Substitutions in an antibody against the Mu transposase C-terminal domain

The target is a Mu transposase C-terminal domain-containing protein from Escherichia coli, possibly a single domain of it. The site is a helix rich in aromatic and charged side chains, together with neighbouring strands and loops.

Target sequence: MANLTGRLRTAPEELVRINLLPHESATVSELGIRLFGCFYTCQEAIREGWFHRGQGRRPTGVTVAYDPRSADHIYLRPSNSLKDYWVCDLADRSRRFRGMTFWDVWLLSREERRSDTNA

Starting antibody Fv: VH: QVQLQQSGGGLVQPGGSMKIFCAASGFSLGDYINDWVRQSPEKGLEWVAEILRKAAKGETYYAESVKGRFTITRDDSKSRMSLQMNSLRAEDTGIYYCSGLGKLGGYWGQGTTVTVSS VL: DIQLTQTPLSLPVSLGDQASISCRSSQSLDDDDGNSYLHWYLQKPGQSPKLLIYKASNRASGVPDRFSGSGSGTDFTLKISSVEAEDLGVYFCSQDTGDITFGGGTKLEIK

In silico complex, binder last:
Amino acid sequence: MANLTGRLRTAPEELVRINLLPHESATVSELGIRLFGCFYTCQEAIREGWFHRGQGRRPTGVTVAYDPRSADHIYLRPSNSLKDYWVCDLADRSRRFRGMTFWDVWLLSREERRSDTNA
Amino acid sequence: QVQLQQSGGGLVQPGGSMKIFCAASGFSLGDYINDWVRQSPEKGLEWVAEILRKAAKGETYYAESVKGRFTITRDDSKSRMSLQMNSLRAEDTGIYYCSGLGKLGGYWGQGTTVTVSS
Amino acid sequence: DIQLTQTPLSLPVSLGDQASISCRSSQSLDDDDGNSYLHWYLQKPGQSPKLLIYKASNRASGVPDRFSGSGSGTDFTLKISSVEAEDLGVYFCSQDTGDITFGGGTKLEIK
Repeated sequence: MANLTGRLRTAPEELVRINLLPHESATVSELGIRLFGCFYTCQEAIREGWFHRGQGRRPTGVTVAYDPRSADHIYLRPSNSLKDYWVCDLADRSRRFRGMTFWDVWLLSREERRSDTNA
Repeated sequence: QVQLQQSGGGLVQPGGSMKIFCAASGFSLGDYINDWVRQSPEKGLEWVAEILRKAAKGETYYAESVKGRFTITRDDSKSRMSLQMNSLRAEDTGIYYCSGLGKLGGYWGQGTTVTVSS
Repeated sequence: DIQLTQTPLSLPVSLGDQASISCRSSQSLDDDDGNSYLHWYLQKPGQSPKLLIYKASNRASGVPDRFSGSGSGTDFTLKISSVEAEDLGVYFCSQDTGDITFGGGTKLEIK
């Protein structure tokens, strides 16, 4: 018997937040999932074998949600579902960006380019 | 509230010197990369000098056209930067902007006019 | 020294029109990780320049989604899907792979 007096429950608060974040296309390579110059990984993508060199299981591109104020995580949207997401963390090569906004990532990247051009 | 307030500028003879200033309120300039960019009708926007974050030891870089004549400095305790301009030439005439990238999507000061005229 | 060439120099439009501005670089602005260090600014009349798009396609905070950037390598495009009065002014591309350079600007103006 359905409870007709109960509260209406919306999607989990986190899913609602992620669905309202800006979405962007990210690329995938053996280095990770790339967005805005940061590389990410997640356990789901590792289990799917996305980052193995020579594996044919890697998608060409994926949709991710991101929070402009924090580069720590992105939220990958698996194909065919807006009800699911994978939480992706910064990969080791991008660990220096932890705790940064995507703007701070740009600042650090700029300074690294200055160092690289000062041969 | 975040603001870049510029001061200094004005008329100077060729070969003269001038110092212009940019002060931040609401944030610390040393947490960002700071630039001077000038604008003239003949050359449009032209980058002049850059100073890196305090965390990057404030390294400085100059456009070739001003190298050796201009000096960018920043006083992190006062959140203020300056551009010392020596041996000024007519082609240095323009509106000079300071820029603080990384916070609020690339914030620029209001501009300071420098006129080098004989 | 990286030169940026913008076309057109002037772009007259009616409100609600689509607008497209091109920036071409004398050399590639890409790194090995797929970043394109090309940025777009708008200078409204009487104001300082303001960042619109960074790294070719990323909207800066608070920029409406009618603005979009695309391109890589040496060819880049800024599009405005439906021009509003507040979009009028001069658009500049800029690159920061090393020393910063700017394009010559494109004036977006009402017919």

Binder residues carry H: or L: for the heavy or light chain, target residues have no prefix, and numbering is sequential along each chain. Every structure and every effect on binding here is computed, not measured. Each round alters the best design so far, called the baseline.

Round 1. Would you expect glutamine in place of H:Gly105 and glutamate in place of H:Gly106 to loosen the binder's hold?

Prediction: No, they tighten it. In CDR-H3, H:Glu106 rests against Trp103 where glycine made no lasting contact, while H:Gln105 only grazes that ring, as before. H:Leu101 also settles against Trp103 and Trp106, and H:Asp35 gains a salt bridge to Arg110. Better cover for the tryptophans may explain the gain, though neither substitution is tested alone. Both enter the baseline.

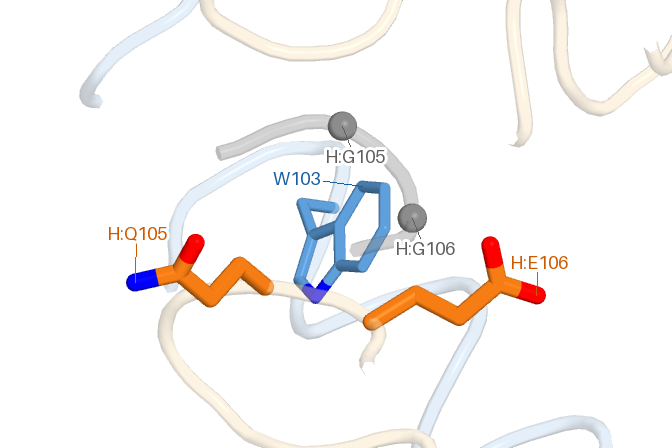
Glutamine in place of H:Gly105 and glutamate in place of H:Gly106 near Trp103, with old side chains gray, new ones orange and target residues blue. These views use one predicted model apiece and draw its polar contacts as dashes; the discussion ignores those that don't recur across predictions.

Round 2. Does tyrosine in place of H:Ile33, with serine in place of L:Asp96, favour or disfavour binding?

Prediction: The pair strongly disfavours it. In the baseline, H:Ile33 lies against Leu107, Arg110 and Glu111, while L:Asp96 hydrogen-bonds to Trp106 and forms salt bridges with Arg110 and Arg113. The variant cannot be placed reliably on the target, so lost charge pairing and crowding by tyrosine are only possible explanations.

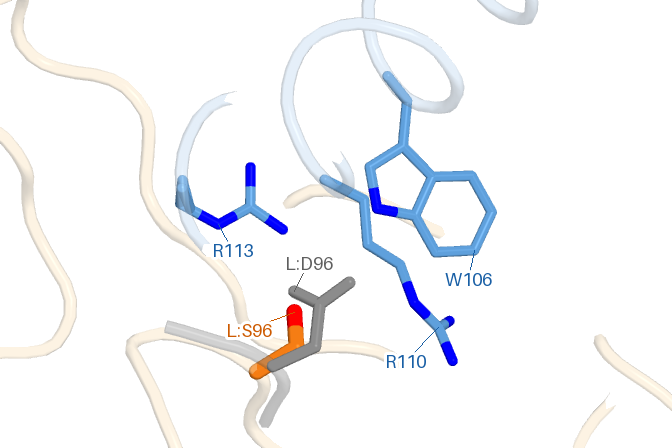
Serine in place of L:Asp96, laid onto the baseline pose beside Trp106, Arg110 and Arg113.

Round 3. Is the effect on affinity of valine in place of H:Leu101 positive, negative, or null?

Prediction: Negative. Leucine spans Trp103, Trp106, Leu107 and Arg110, whereas valine keeps only Trp103 and Leu107. Valine is also hydrophobic, but it seems too short to fill this stretch of the helix surface.

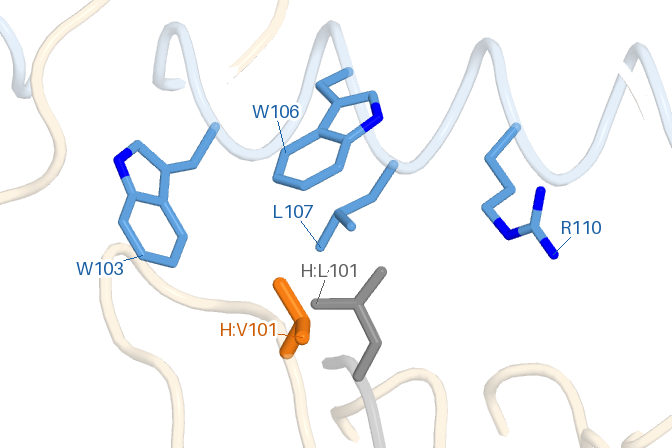
Valine in place of H:Leu101, with Trp103, Trp106, Leu107 and Arg110.

Round 4. Should we expect tyrosine in place of L:Asp33 to boost binding?

Prediction: No, expect little change. This CDR-L1 position gives up a salt bridge to Arg93 and a backbone hydrogen bond to Arg34. Tyrosine stays against Phe39 and adds packing and a backbone hydrogen bond with Gly37. The trade appears even, and the baseline stands.

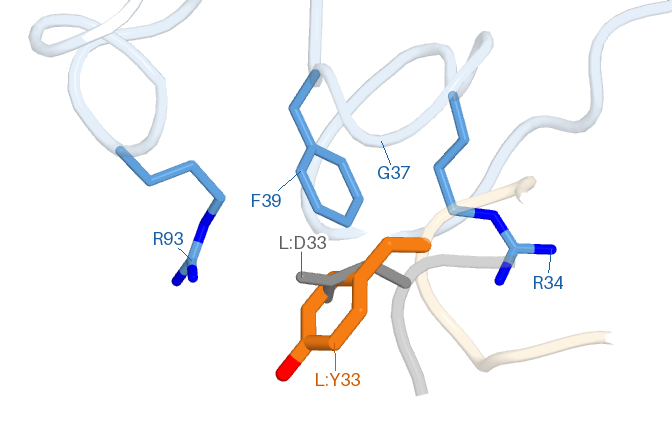
Tyrosine in place of L:Asp33, with Arg34, Gly37, Phe39 and Arg93.

Round 5. Is the variant with lysine in place of H:Arg53 and tryptophan in place of H:Leu101 predicted to be the better binder?

Prediction: No, far worse. Lysine keeps the salt bridge to Glu111 but loses the backbone hydrogen bond and the packing against Leu107 and Glu111. H:Trp101 meets Trp103 and Trp106 but no longer Leu107 or Arg110. The binder shifts, perhaps to accommodate the larger ring, and H:Asp35 parts from Arg110.

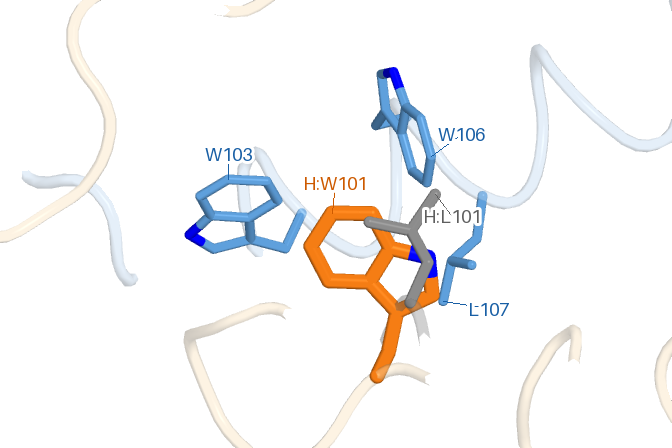
Tryptophan in place of H:Leu101 near Trp103, Trp106 and Leu107, with the earlier binder laid onto the new pose.

Round 6. Would you expect glutamine in place of H:Arg53 and threonine in place of H:Glu59 to loosen the hold?

Prediction: Yes, it loosens greatly. H:Gln53 only brushes Glu111, losing arginine's salt bridge, hydrogen bond and packing. Neither H:Glu59 nor its replacement has a steady target contact, so the lost grip of CDR-H2 on Glu111 is the likelier cause.

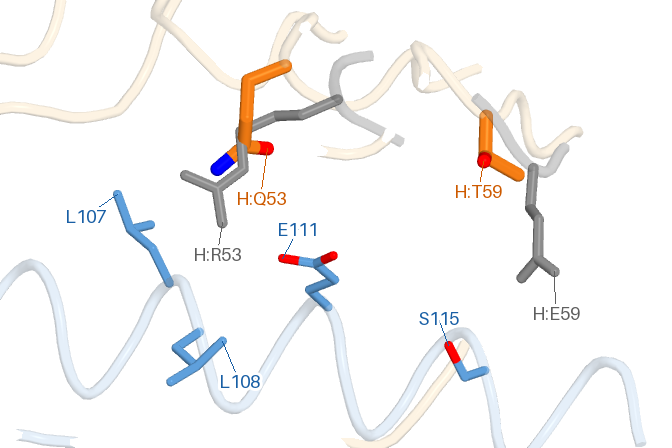
Glutamine in place of H:Arg53 and threonine in place of H:Glu59, with Leu107, Leu108, Glu111 and Ser115.

Round 7. Does methionine in place of H:Leu52, with leucine in place of H:Gly102, favour or disfavour binding?

Prediction: The pair disfavours it. Methionine preserves the packing against Glu111 and Arg114. H:Leu102, however, loses glycine's backbone hydrogen bond to Trp103 without finding another partner, and neighbouring H:Leu101 leaves Trp103 and Arg110. The loop may need glycine's flexibility, although the two effects are not separated.

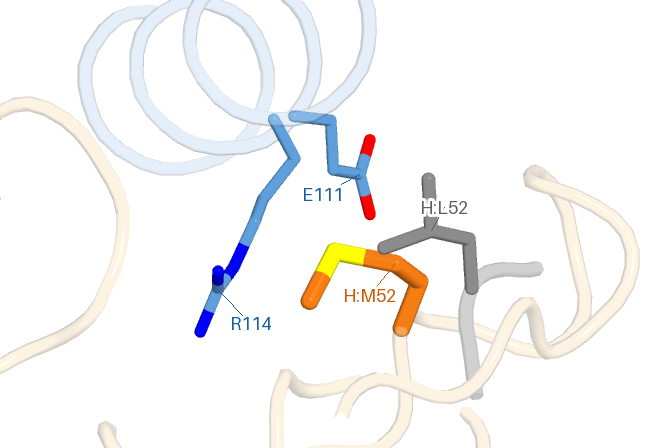
Methionine in place of H:Leu52, with Glu111 and Arg114.

Round 8. Is the effect on affinity of glutamine in place of L:Tyr37 and asparagine in place of L:Ala60 positive, negative, or null?

Prediction: Negative. Glutamine still lies against Arg113 but lacks tyrosine's hydrogen bond to it. L:Asn60 makes fuller contact with Trp103 than alanine does, yet H:Gly102 loses its hydrogen bond to that residue. Either loss could contribute.

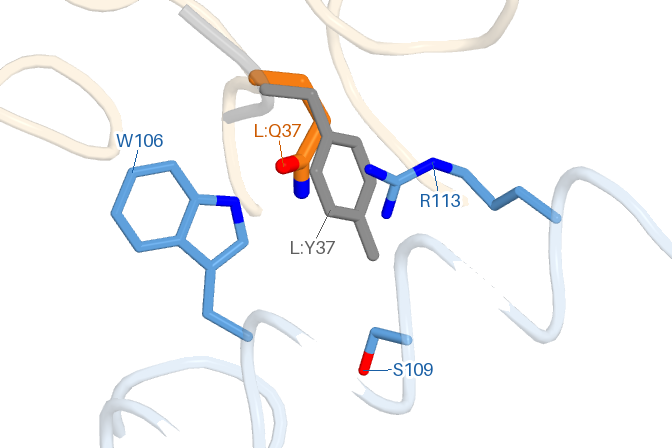
Glutamine in place of L:Tyr37, with Trp106, Ser109 and Arg113.

Round 9. Should we expect histidine in place of H:Leu101 and glutamine in place of L:Asp99 to boost binding?

Prediction: No, expect a steep decline. Histidine loses leucine's contact with Trp103 and Trp106 and merely skims Leu107 and Arg110. Neutral glutamine cannot keep aspartate's salt bridge to Arg114. Poorer hydrophobic packing and lost charge pairing plausibly add up.

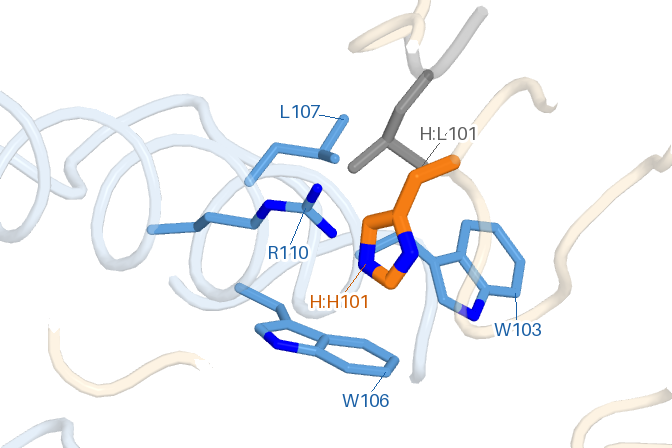
Histidine in place of H:Leu101, with Trp103, Trp106, Leu107 and Arg110.

Round 10. Is the variant with threonine in place of L:Lys55 and methionine in place of L:Gly98 predicted to be the better binder?

Prediction: No, comparable. Threonine stays against Trp106 but drops lysine's hydrogen bond to the Phe36 backbone. L:Met98 gains a backbone hydrogen bond to Arg114, which glycine hardly reaches, and CDR-L1 adds hydrogen bonds to Arg34. These changes may cancel, and neither substitution is kept.

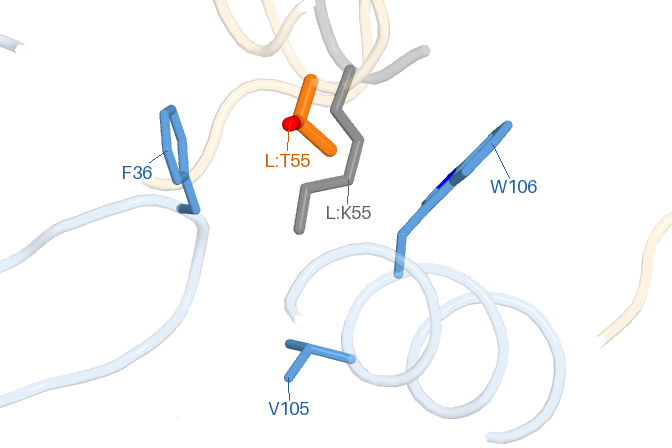
Threonine in place of L:Lys55, with Phe36, Val105 and Trp106.

Round 11. Would you expect aspartate in place of H:Leu104 and threonine in place of L:Asp33 to loosen the hold?

Prediction: No, they tighten it. H:Asp104, like leucine, only grazes Trp103. L:Thr33 keeps Phe39 and trades Arg34 and Arg93 for Gly37, but tyrosine does the same in round 4 without predicted benefit. The gain may instead come through neighbours: L:Gly34 and L:Asn35 engage Phe36, and H:Lys103 forms a salt bridge with the target's Asp104. Neither substitution can be credited alone, and both join the baseline.

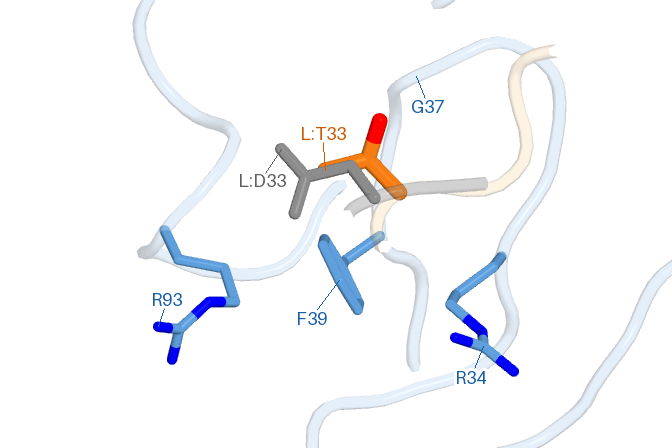
Threonine in place of L:Asp33, with Arg34, Gly37, Phe39 and Arg93.

Round 12. Does isoleucine in place of L:Asn58 favour or disfavour binding?

Prediction: It favours binding. Asparagine at this CDR-L2 position touches only Phe36, whereas isoleucine also reaches Tyr66 and Pro68. Nearby, L:Tyr54 gains contact with Phe102. A branched hydrocarbon probably suits this patch of rings better than a polar amide, and it is carried forward.

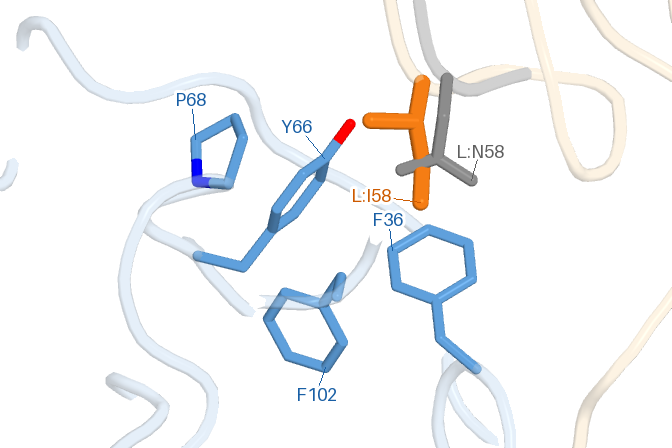
Isoleucine in place of L:Asn58, with Phe36, Tyr66, Pro68 and Phe102.

Round 13. Is the effect on affinity of asparagine in place of H:Asp104 positive, negative, or null?

Prediction: Roughly null. In the current baseline, H:Asp104 hydrogen-bonds to Thr101 but sits near the like charge of the target's Asp104. Asparagine keeps that bond and replaces the repulsion with a backbone hydrogen bond. H:Lys103 loses its salt bridge, however, which may offset the relief. Aspartate stays.

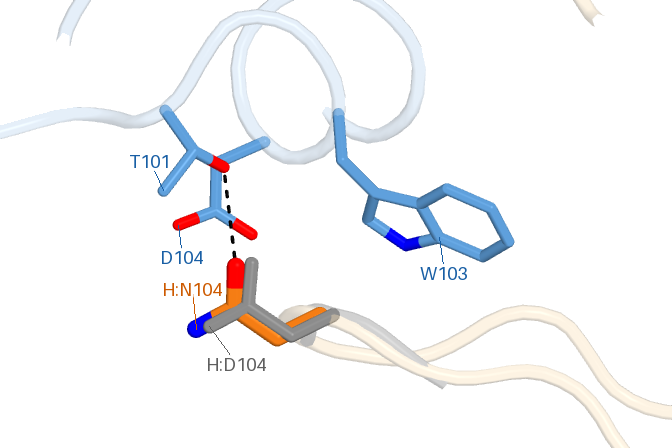
Asparagine in place of H:Asp104, with the target's Thr101, Trp103 and Asp104.

Round 14. Should we expect glutamate in place of H:Lys103 and serine in place of H:Asp104 to boost binding?

Prediction: No, expect little change. H:Glu103 leans on Leu107 instead of pairing with the target's Asp104. Serine sheds both the Thr101 hydrogen bond and the repulsion. These charges seem to bring little net benefit, and the baseline is unchanged.

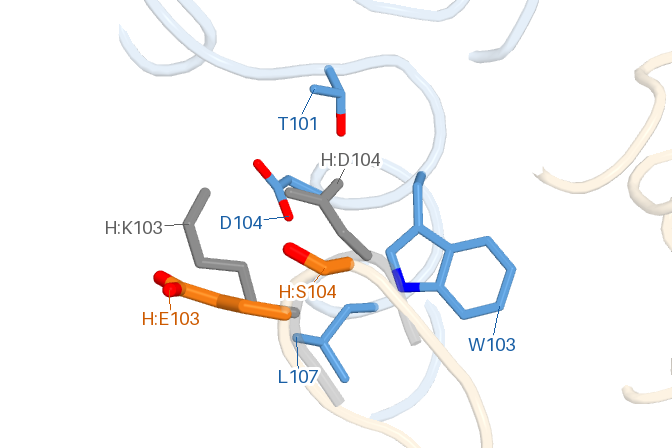
Glutamate in place of H:Lys103 and serine in place of H:Asp104, with the target's Thr101, Trp103, Asp104 and Leu107.

Round 15. Is the variant with tryptophan in place of H:Leu52 and proline in place of H:Leu101 predicted to be the better binder?

Prediction: No, far worse. Proline, like valine, retains Trp103 and Leu107 but misses Trp106 and Arg110. H:Trp52 still meets Glu111 and Arg114, yet H:Ile33 and H:Arg53 lose Leu107. Proline's short reach and tryptophan's bulk may both disturb the fit.

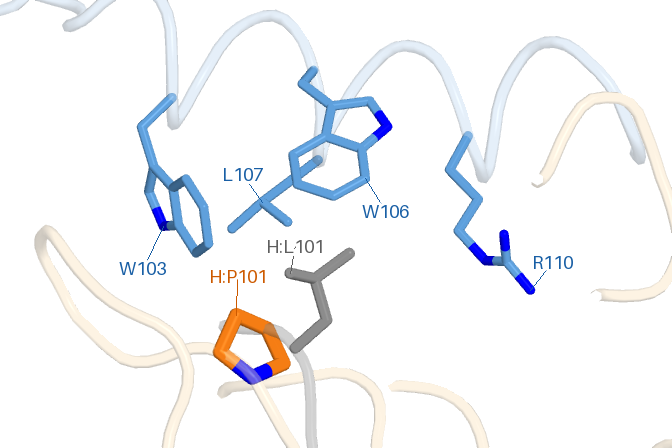
Proline in place of H:Leu101, with Trp103, Trp106, Leu107 and Arg110.

Round 16. Would you expect arginine in place of L:Ile58 and asparagine in place of L:Thr97 to loosen the hold?

Prediction: Yes, it loosens greatly. Arginine keeps Phe36 but loses Tyr66 and Pro68, and L:Asn97 lacks threonine's backbone hydrogen bond to Arg113. A charged side chain probably suits the nonpolar patch poorly, though either substitution may share the blame.

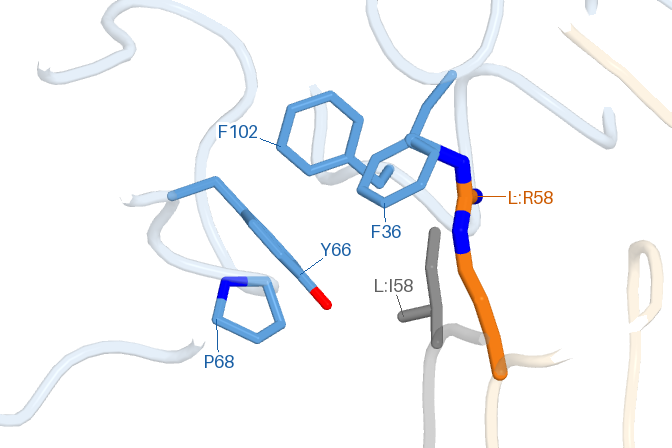
Arginine in place of L:Ile58, with Phe36, Tyr66, Pro68 and Phe102.

The best design is the baseline from round 12, carrying H:Asp104, H:Gln105, H:Glu106, L:Thr33 and L:Ile58. Its interface is modelled with confidence, and it is predicted to bind far better than the starting antibody.

Final sequence: VH: QVQLQQSGGGLVQPGGSMKIFCAASGFSLGDYINDWVRQSPEKGLEWVAEILRKAAKGETYYAESVKGRFTITRDDSKSRMSLQMNSLRAEDTGIYYCSGLGKDQEYWGQGTTVTVSS VL: DIQLTQTPLSLPVSLGDQASISCRSSQSLDDDTGNSYLHWYLQKPGQSPKLLIYKASIRASGVPDRFSGSGSGTDFTLKISSVEAEDLGVYFCSQDTGDITFGGGTKLEIK

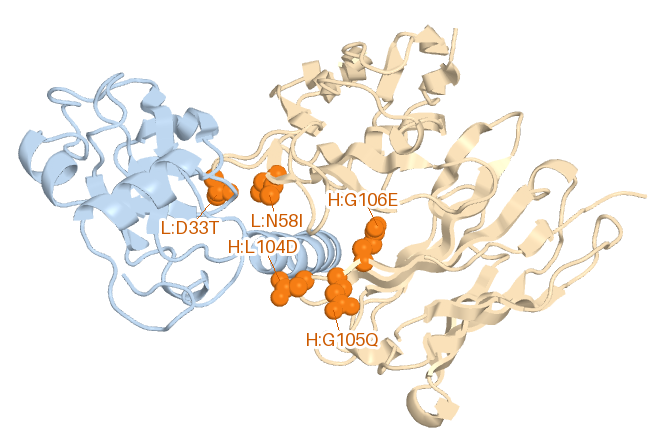
The final complex, with the target pale blue, the binder pale orange and side chains that differ from the start as orange spheres.

Against this target, the predictions favour well-sized hydrophobic side chains in two places: H:Leu101 across Trp103, Trp106 and Leu107, and L:Ile58 against Phe36, Tyr66 and Pro68. They also favour complementary charges along the helix, with H:Asp35, H:Glu50, L:Asp96 and L:Asp99 facing Arg110, Arg113 and Arg114, and H:Arg53 gripping Glu111. Beside Trp103, H:Gln105 and H:Glu106 together are preferred to glycines.

The models allow some variety at L:33, L:55, L:98, H:103 and H:104. They argue against shortening H:Leu101 and, on the less direct evidence of paired substitutions, against making it bulkier or polar, neutralising the CDR-L3 aspartates, putting a charge at L:58, or replacing H:Arg53, H:Gly102 or L:Tyr37.